The surface this antibody Fv covers is a short helical stretch and the loops beside it, where exposed hydrophobic side chains mix with polar and charged ones. It belongs to a bacterial protein annotated as "RNA signal recognition particle 4.5S RNA". All structures and changes in binding described here are computed, not measured.

Target: MAKYVDGFVIKVKKKNMPAYKKMAKLGKKIWLEYGALDYYECAADEFVPWGQGFPKMCNLKKDETILFSFIVYKSKAHRNKVNEKVHADPRMNLDNYDMPFDPKGFALAGFNVLMSK

Starting design: VH: EVQLQESGPSLVKPSQTLSLTCSVTGDTKYVGVYSWIRKFPGNKLEYMGYIKDSGKTNYHPSLKSRISITRDTSKNQYYLQLNSVTTEDTATYYCASSGLAVWGAGTTVTVSS VL: DIVLTQSPATLSVTPGDSVSLSCRASQSVAFLLHWYQQKSHESPRLLIKYAAYKMSGIPSRFSGSGSGTDFTLSINSVETEDFGMYFCQQSVEHPHTFGGGTKLEIK

Co-folded model of the target and the binder:
Amino acid sequence: MAKYVDGFVIKVKKKNMPAYKKMAKLGKKIWLEYGALDYYECAADEFVPWGQGFPKMCNLKKDETILFSFIVYKSKAHRNKVNEKVHADPRMNLDNYDMPFDPKGFALAGFNVLMSK
Amino acid sequence: EVQLQESGPSLVKPSQTLSLTCSVTGDTKYVGVYSWIRKFPGNKLEYMGYIKDSGKTNYHPSLKSRISITRDTSKNQYYLQLNSVTTEDTATYYCASSGLAVWGAGTTVTVSS
Amino acid sequence: DIVLTQSPATLSVTPGDSVSLSCRASQSVAFLLHWYQQKSHESPRLLIKYAAYKMSGIPSRFSGSGSGTDFTLSINSVETEDFGMYFCQQSVEHPHTFGGGTKLEIK
């Protein structure tokens, strides 16, 4: 079975990055506990001006940065089972937290892995 | 898992203060927000507000001048106080937690002279 | 405030029918849209969280879909125990709001 990825592009106000990292640490713990193969939270460092570019494509504000985050699974079926358990976990009740980003300012999609090592 | 139970008067006179208690039992380790919701006659639901474990509150703007949500963490109790009630406040009141996955049984309050 | 408009207001069906209940938001609520069932004399029951994730113990005939502003709760082959009120609720911003409900009733 081909591996599967949930991919996230998240706009976060620069001042909220410490709070974002704290929430992401919990998310990493929970996804890995339920069997995700890998979990990455990547902060933007350098934007290259080729094509439209990430800032323009994301309508990025001056006080914001971009997180490129992704979760790797054995297959789409595995991802569905992991996510069912994750979202039923009481620690994932988003009401419990002050969200460090605008939920309307992110994108999420599932991706088939076309090639890897 | 957590359980919630509302208690308080079933009848309150206009202009008085409605006071309700939400009693919490069970495992509260990852329960960080308690909410009050009411259901009016005619099946309309209104999210009244919440209190977090930190003590931070948030209230529906239409209620902000007369609502108070407080807590006693040593008793695992959360309180709703609604001042200056009118007949329009007649409703079934619920406390809820765990992202609104857990609700109390509800308590019906009639505001009538 | 974000207004959630549910349609239809009433849906009269025979057990065994498949139905779809609509919830439309006045502005994007992203994925933070949740579905509740409330039967007579009971508290609301969370069916679906985050548009599509069924809660533990919810029958497989229930499913949710949608994102942004348009959401659907589907019930494949309605059973007699499914009759009651259905509400959507957004949690993207305060005040959190509920839709006006859809009543599912026997024809």

Numbering runs sequentially along each chain. Binder residues are marked VH or VL, and unmarked residues are the target's. Each trial is compared with the current lead, at first the starting design.

## Trial 1

VH Y30 rests against P90 and R91, VH S98 forms a backbone hydrogen bond with N93, and VL F31 lies against L94 and F106. Imagine a version with VH Y30I, VH S98R and VL F31D. How would its affinity compare?

Result: Predicted affinity is far lower, and no reliable binding pose emerges. Aspartate is a poor match for a hydrophobic patch and arginine may crowd N93, but the effects cannot be separated.

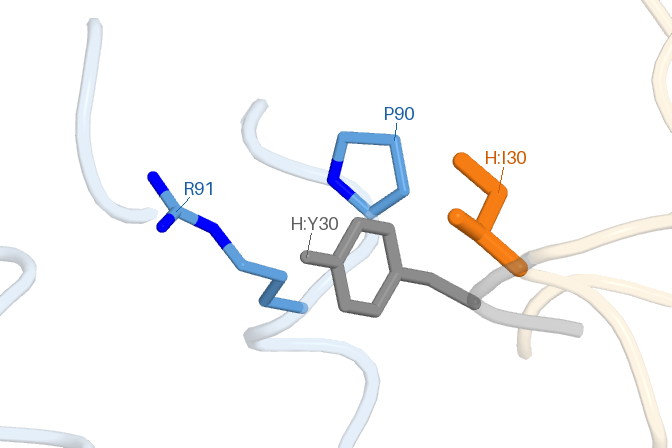
VH Y30I near P90 and R91, overlaid on the earlier pose, with the old side chain gray, the new one orange and target residues blue. Each close-up shows one of several predicted models, with close polar atoms joined by dashes; the text counts only contacts that most of the models share.

## Trial 2

VH L100 only grazes D95, while VL Y53 lies against N83 and H87. Do VH L100V and VL Y53L do anything to binding?

Result: Not really, in the prediction. VH V100 makes no lasting contact, and VL L53 keeps only H87. VL A30 reaches K104, while the VH K56 salt bridge and some VL Y50 contacts disappear. A ring seems dispensable at VL 53.

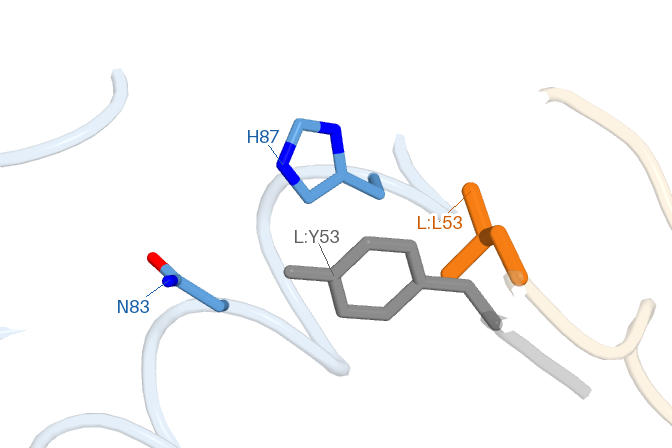
VL Y53L with N83 and H87.

## Trial 3

Besides touching P90 and R91, VH Y30 has a backbone hydrogen bond with N96. Is binding up, down or flat after VH Y30N?

Result: Flat, as modelled. Asparagine gives up the packing but keeps the bond, and VL Y50 gains one to the L94 backbone. The ring either adds little or is compensated for.

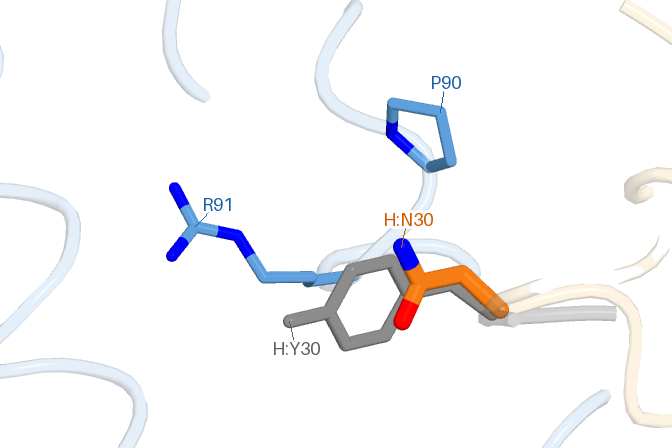
VH Y30N with P90 and R91.

## Trial 4

VL Y50 touches H87 and L94 and hydrogen-bonds to the M92 backbone. How would a version with VL Y50V compare?

Result: Predicted affinity is comparable. Valine retains only H87, but VL K49 now bonds to the H87 backbone and VL Y53 reaches E84, perhaps offsetting the losses.

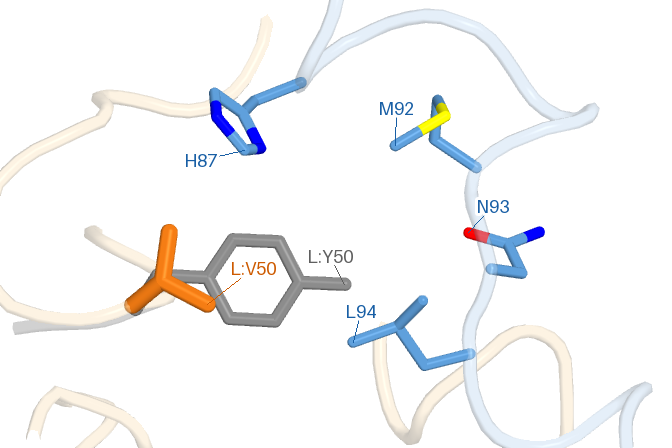
VL Y50V with H87, M92, N93 and L94.

## Trial 5

VL Q27 brushes K104, and VL E93 forms a salt bridge with it. Do VL Q27Y and VL E93H affect binding?

Result: Yes, they are predicted to weaken it, and the pose becomes uncertain. Losing the negative charge beside K104 may contribute, as may the added bulk of tyrosine.

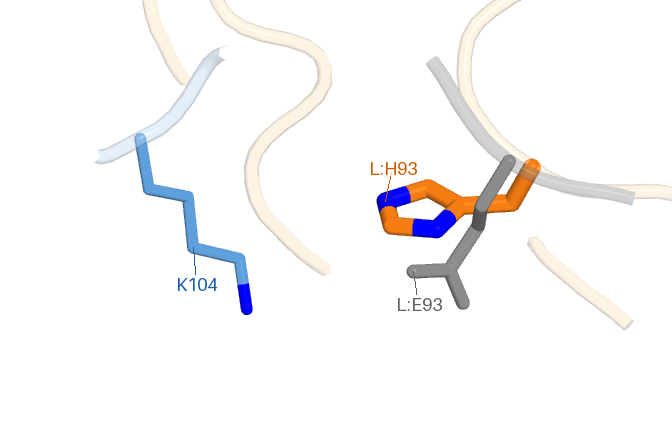
VL E93H with K104.

## Trial 6

VH Y30 touches P90 and R91, VH V33 touches D95 and N96, and VL Y53 touches N83 and H87. Up, down or flat after VH Y30N, VH V33L and VL Y53F?

Result: Computed binding is flat. VH N30 touches R91, VH L33 touches D95, and VL F53 adds E84. The backbone bond with N96 passes from VH G32 to VH V31, and VL Y50 leaves H87. The VL 53 hydroxyl appears unnecessary.

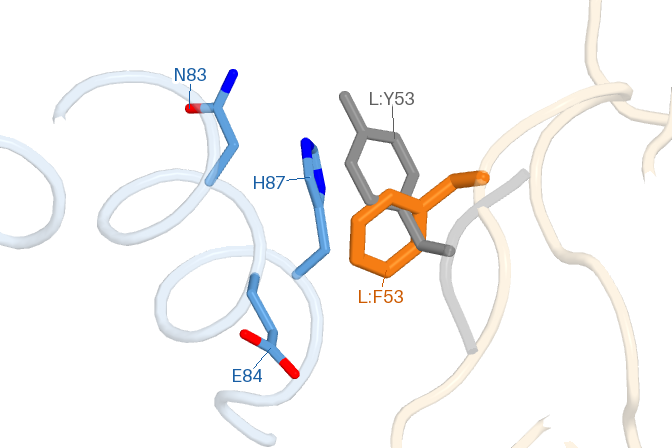
VL Y53F with N83, E84 and H87.

## Trial 7

VH S98 bonds to N93, VH G99 skims N93 and D95, and VL Y53 covers N83 and H87. What affinity would you expect with VH S98K, VH G99L and VL Y53E?

Result: The prediction is far lower, with no dependable pose. Two larger side chains may overfill the space by N93, and the glutamate could be repelled by E84.

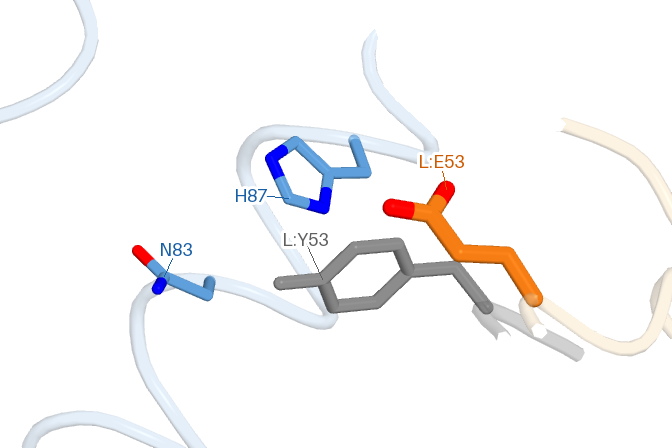
VL Y53E with N83 and H87.

## Trial 8

VH Y30 meets P90 and R91, while VL Y50 and VL Y53 share H87. Do VH Y30R, VL Y50I and VL Y53S change binding?

Result: Yes, predicted binding is much weaker, and the binder cannot be placed with confidence. Arginine may repel R91, and replacing both VL rings may remove too much packing.

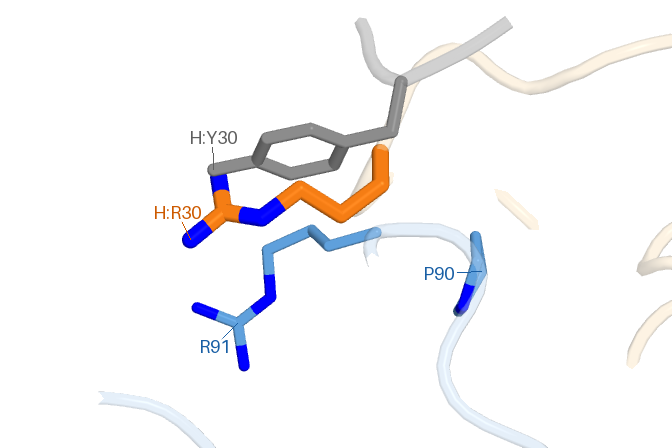
VH Y30R with P90 and R91.

## Trial 9

VL Y50 lies against H87 and L94, and VL V92 against P103 and K104. Up, down or flat after VL Y50D and VL V92N?

Result: Down, in the model, with no clear pose. Both substitutions put polar groups against partly nonpolar surface, where shedding water is probably costly.

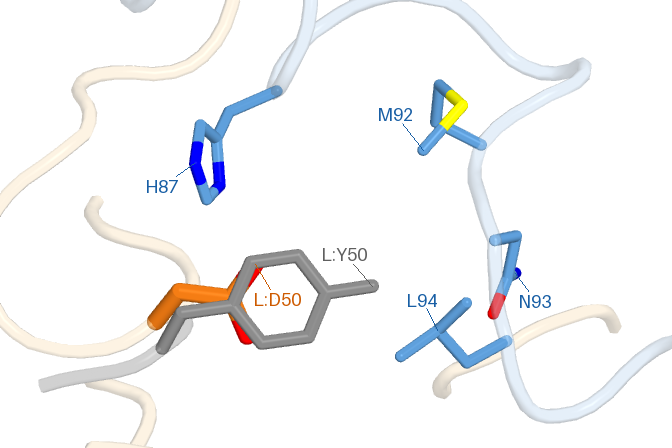
VL Y50D with H87, M92, N93 and L94.

## Trial 10

VH G99, which has no side chain, lightly contacts N93 and D95. How would a version differing only by VH G99H compare?

Result: Its predicted affinity is lower and its pose unresolved. This lone substitution suggests that there is too little room here for a ring.

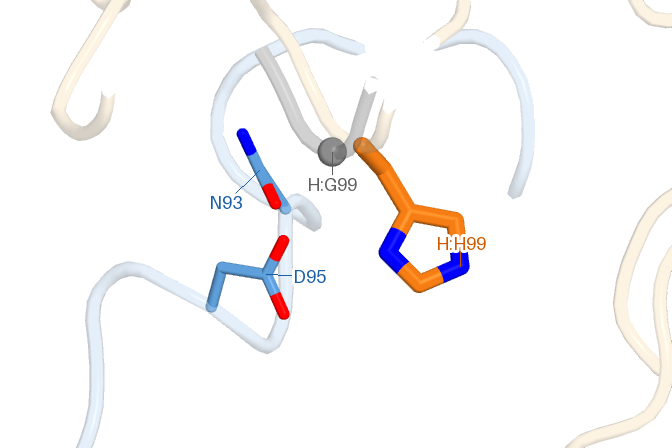
VH G99H with N93 and D95.

## Trial 11

VH S98 has a backbone hydrogen bond with N93. Does VH S98T do anything to binding?

Result: Not really, by the computation. Threonine loses the bond and only grazes N93, so an extra methyl group seems tolerable and the bond not essential.

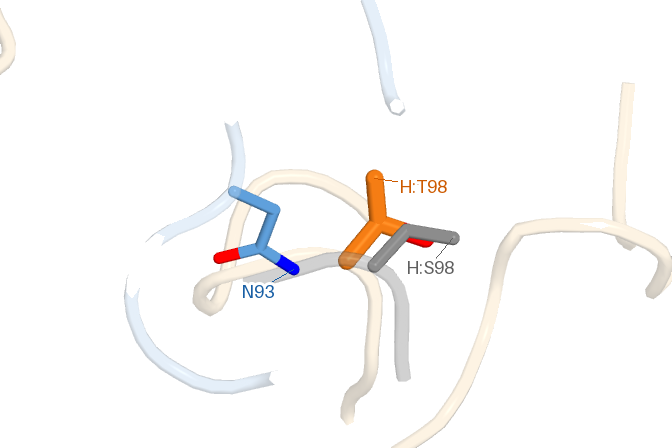
VH S98T with N93.

## Trial 12

VH Y30 rests against P90 and R91, and VH G99 sits at the edge of N93 and D95. Up, down or flat after VH Y30W and VH G99A?

Result: Flat, as predicted. Tryptophan keeps the tyrosine's contacts, and alanine, apparently small enough to fit, forms a backbone bond with D95. VL K49 engages H87, while the VH K56 salt bridge is lost.

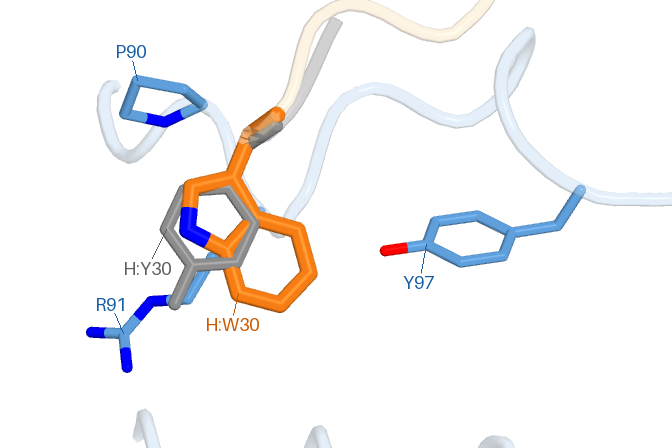
VH Y30W with P90, R91 and Y97.

## Trial 13

VH K56 forms a salt bridge with D98. Imagine VH K56Q alone: how would affinity compare?

Result: Predicted affinity is roughly unchanged, although glutamine hardly reaches D98. VH K52 also pairs with that aspartate, so the second lysine may be redundant.

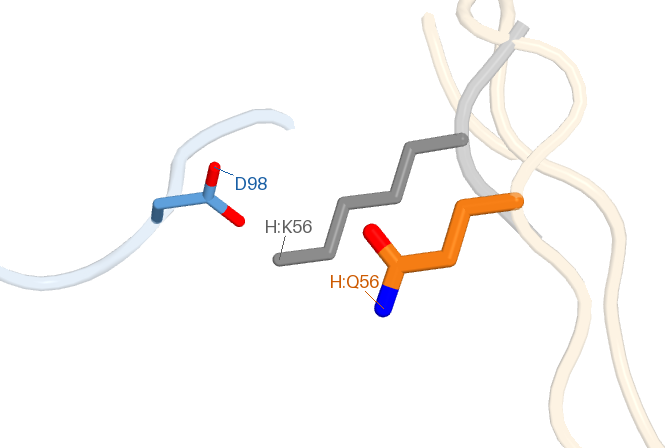
VH K56Q with D98.

## Trial 14

VL Y50 contacts H87, L94 and the M92 backbone. Does VL Y50L affect binding?

Result: Yes, it is predicted to strengthen it, and this becomes the current lead. Leucine touches only H87, but VL K49 now lies against H87 and bonds to its backbone, and VH G99 gains a backbone bond with N93. Leucine may let its neighbors settle closer. Valine made similar contacts without a gain, so contacts do not fully explain the difference.

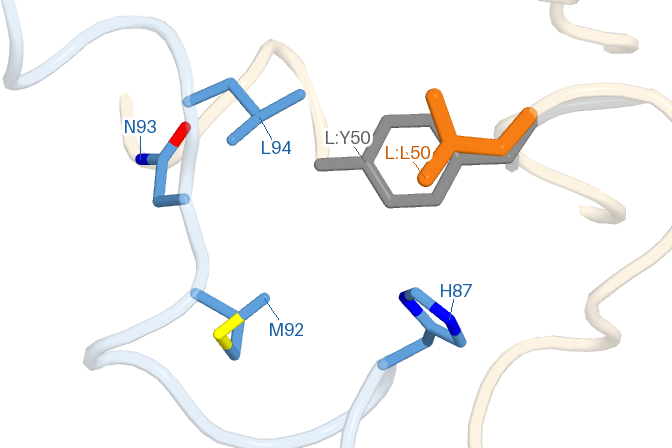
VL Y50L with H87, M92, N93 and L94.

## Trial 15

In the current lead, VH Y30 touches P90 and R91, VH K56 just reaches D98, and VL Y53 touches N83 and H87. Up, down or flat after VH Y30D, VH K56L and VL Y53R?

Result: Far down in the prediction, with no trustworthy pose. Opposite charges lie nearby, R91 for the aspartate and E84 for the arginine, yet the combination may sacrifice too much ring packing.

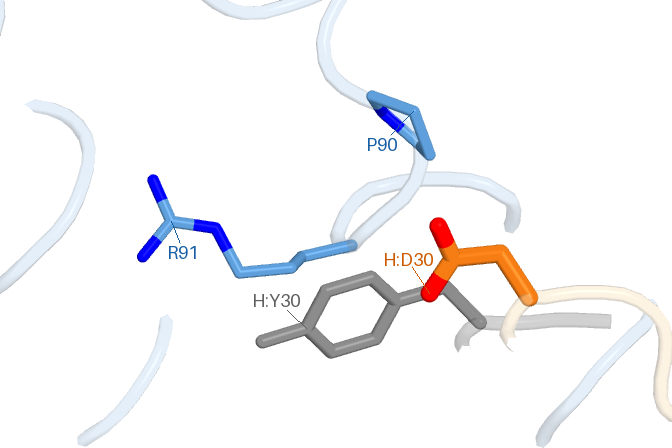
VH Y30D with P90 and R91.

## Trial 16

VH V33 now touches just D95, and VL S56 has no lasting target contact. How would a version with VH V33L and VL S56N compare?

Result: Predicted affinity is higher, and both substitutions join the current lead. Leucine stays against D95, and asparagine brushes A88. VH S98 rests against N93 and bonds to N96, VH G99 switches its backbone bond from N93 to D95, and the VL E93 salt bridge goes. CDR-H3 may be seated better, but neither substitution can claim the credit, and VH V33L was also part of the neutral trial 6.

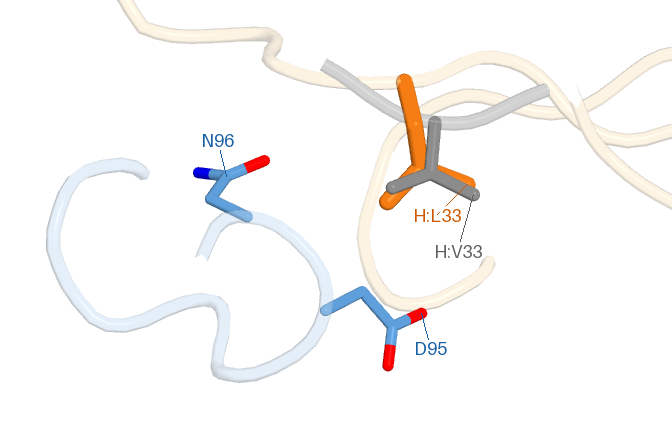
VH V33L with D95 and N96.

## Trial 17

VH G32 has a backbone bond with N96, VH A101 grazes N93, and VL H96 grazes D95. Do VH G32K, VH A101D and VL H96Y change binding?

Result: Yes, modelled binding strengthens, and all three are carried forward. Lysine keeps the backbone bond and adds packing against N96. Aspartate, a good acceptor for an amide, hydrogen-bonds to N93, while tyrosine still only skims D95. The new asparagine contacts plausibly help, though none is tested alone.

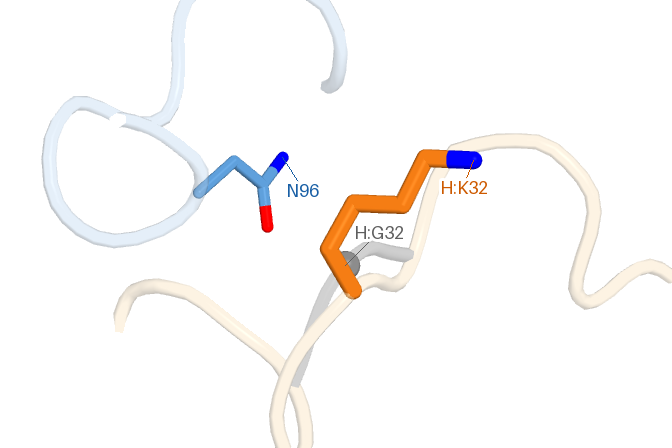
VH G32K with N96.

## What this target wants

The best design overall is that of trial 17, carrying VH G32K, V33L and A101D with VL Y50L, S56N and H96Y. It is predicted to bind far better than the start, with a confidently modelled interface.

Final design: VH: EVQLQESGPSLVKPSQTLSLTCSVTGDTKYVKLYSWIRKFPGNKLEYMGYIKDSGKTNYHPSLKSRISITRDTSKNQYYLQLNSVTTEDTATYYCASSGLDVWGAGTTVTVSS VL: DIVLTQSPATLSVTPGDSVSLSCRASQSVAFLLHWYQQKSHESPRLLIKLAAYKMNGIPSRFSGSGSGTDFTLSINSVETEDFGMYFCQQSVEHPYTFGGGTKLEIK

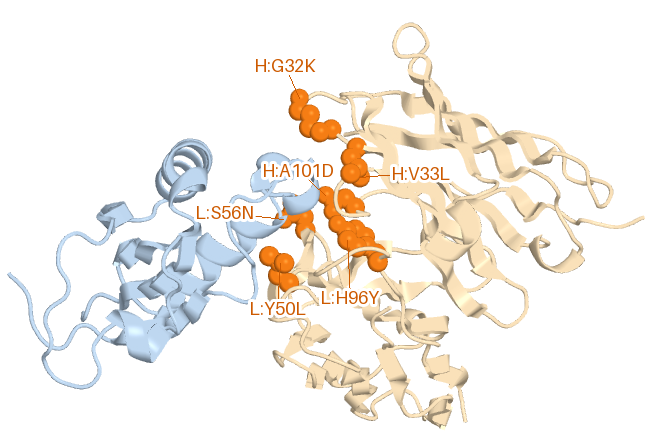
The final complex, with the target pale blue, the binder pale orange and side chains that differ from the start as orange spheres.

The predictions favor close hydrogen bonding around N93, D95 and N96, supplied by VH 30, 32, 98, 99 and 101 and VL K49. They favor small residues at VH 98 and 99, leucine against D95 at VH 33, and lysine at VH 32 with aspartate at VH 101, though these last three were adopted only in combinations. VH K52 pairs with D98, while the charge at VH 56 appears optional.

Against H87 they favor leucine at VL 50, the only gain traced to a single substitution, beside an aromatic residue or leucine at VL 53. VL K54 pairs with E84, and VL M55 covers A88. Hydrophobic VL F31 and VL L32 meet F106 and P103, and VH 30 accepts tyrosine, tryptophan or asparagine.

The clearest thing to avoid is bulk at VH 99. Long basic side chains at VH 98, and charges replacing the rings at VH 30 or VL 31, 50 and 53, also accompany weaker predicted binding, but always alongside other substitutions.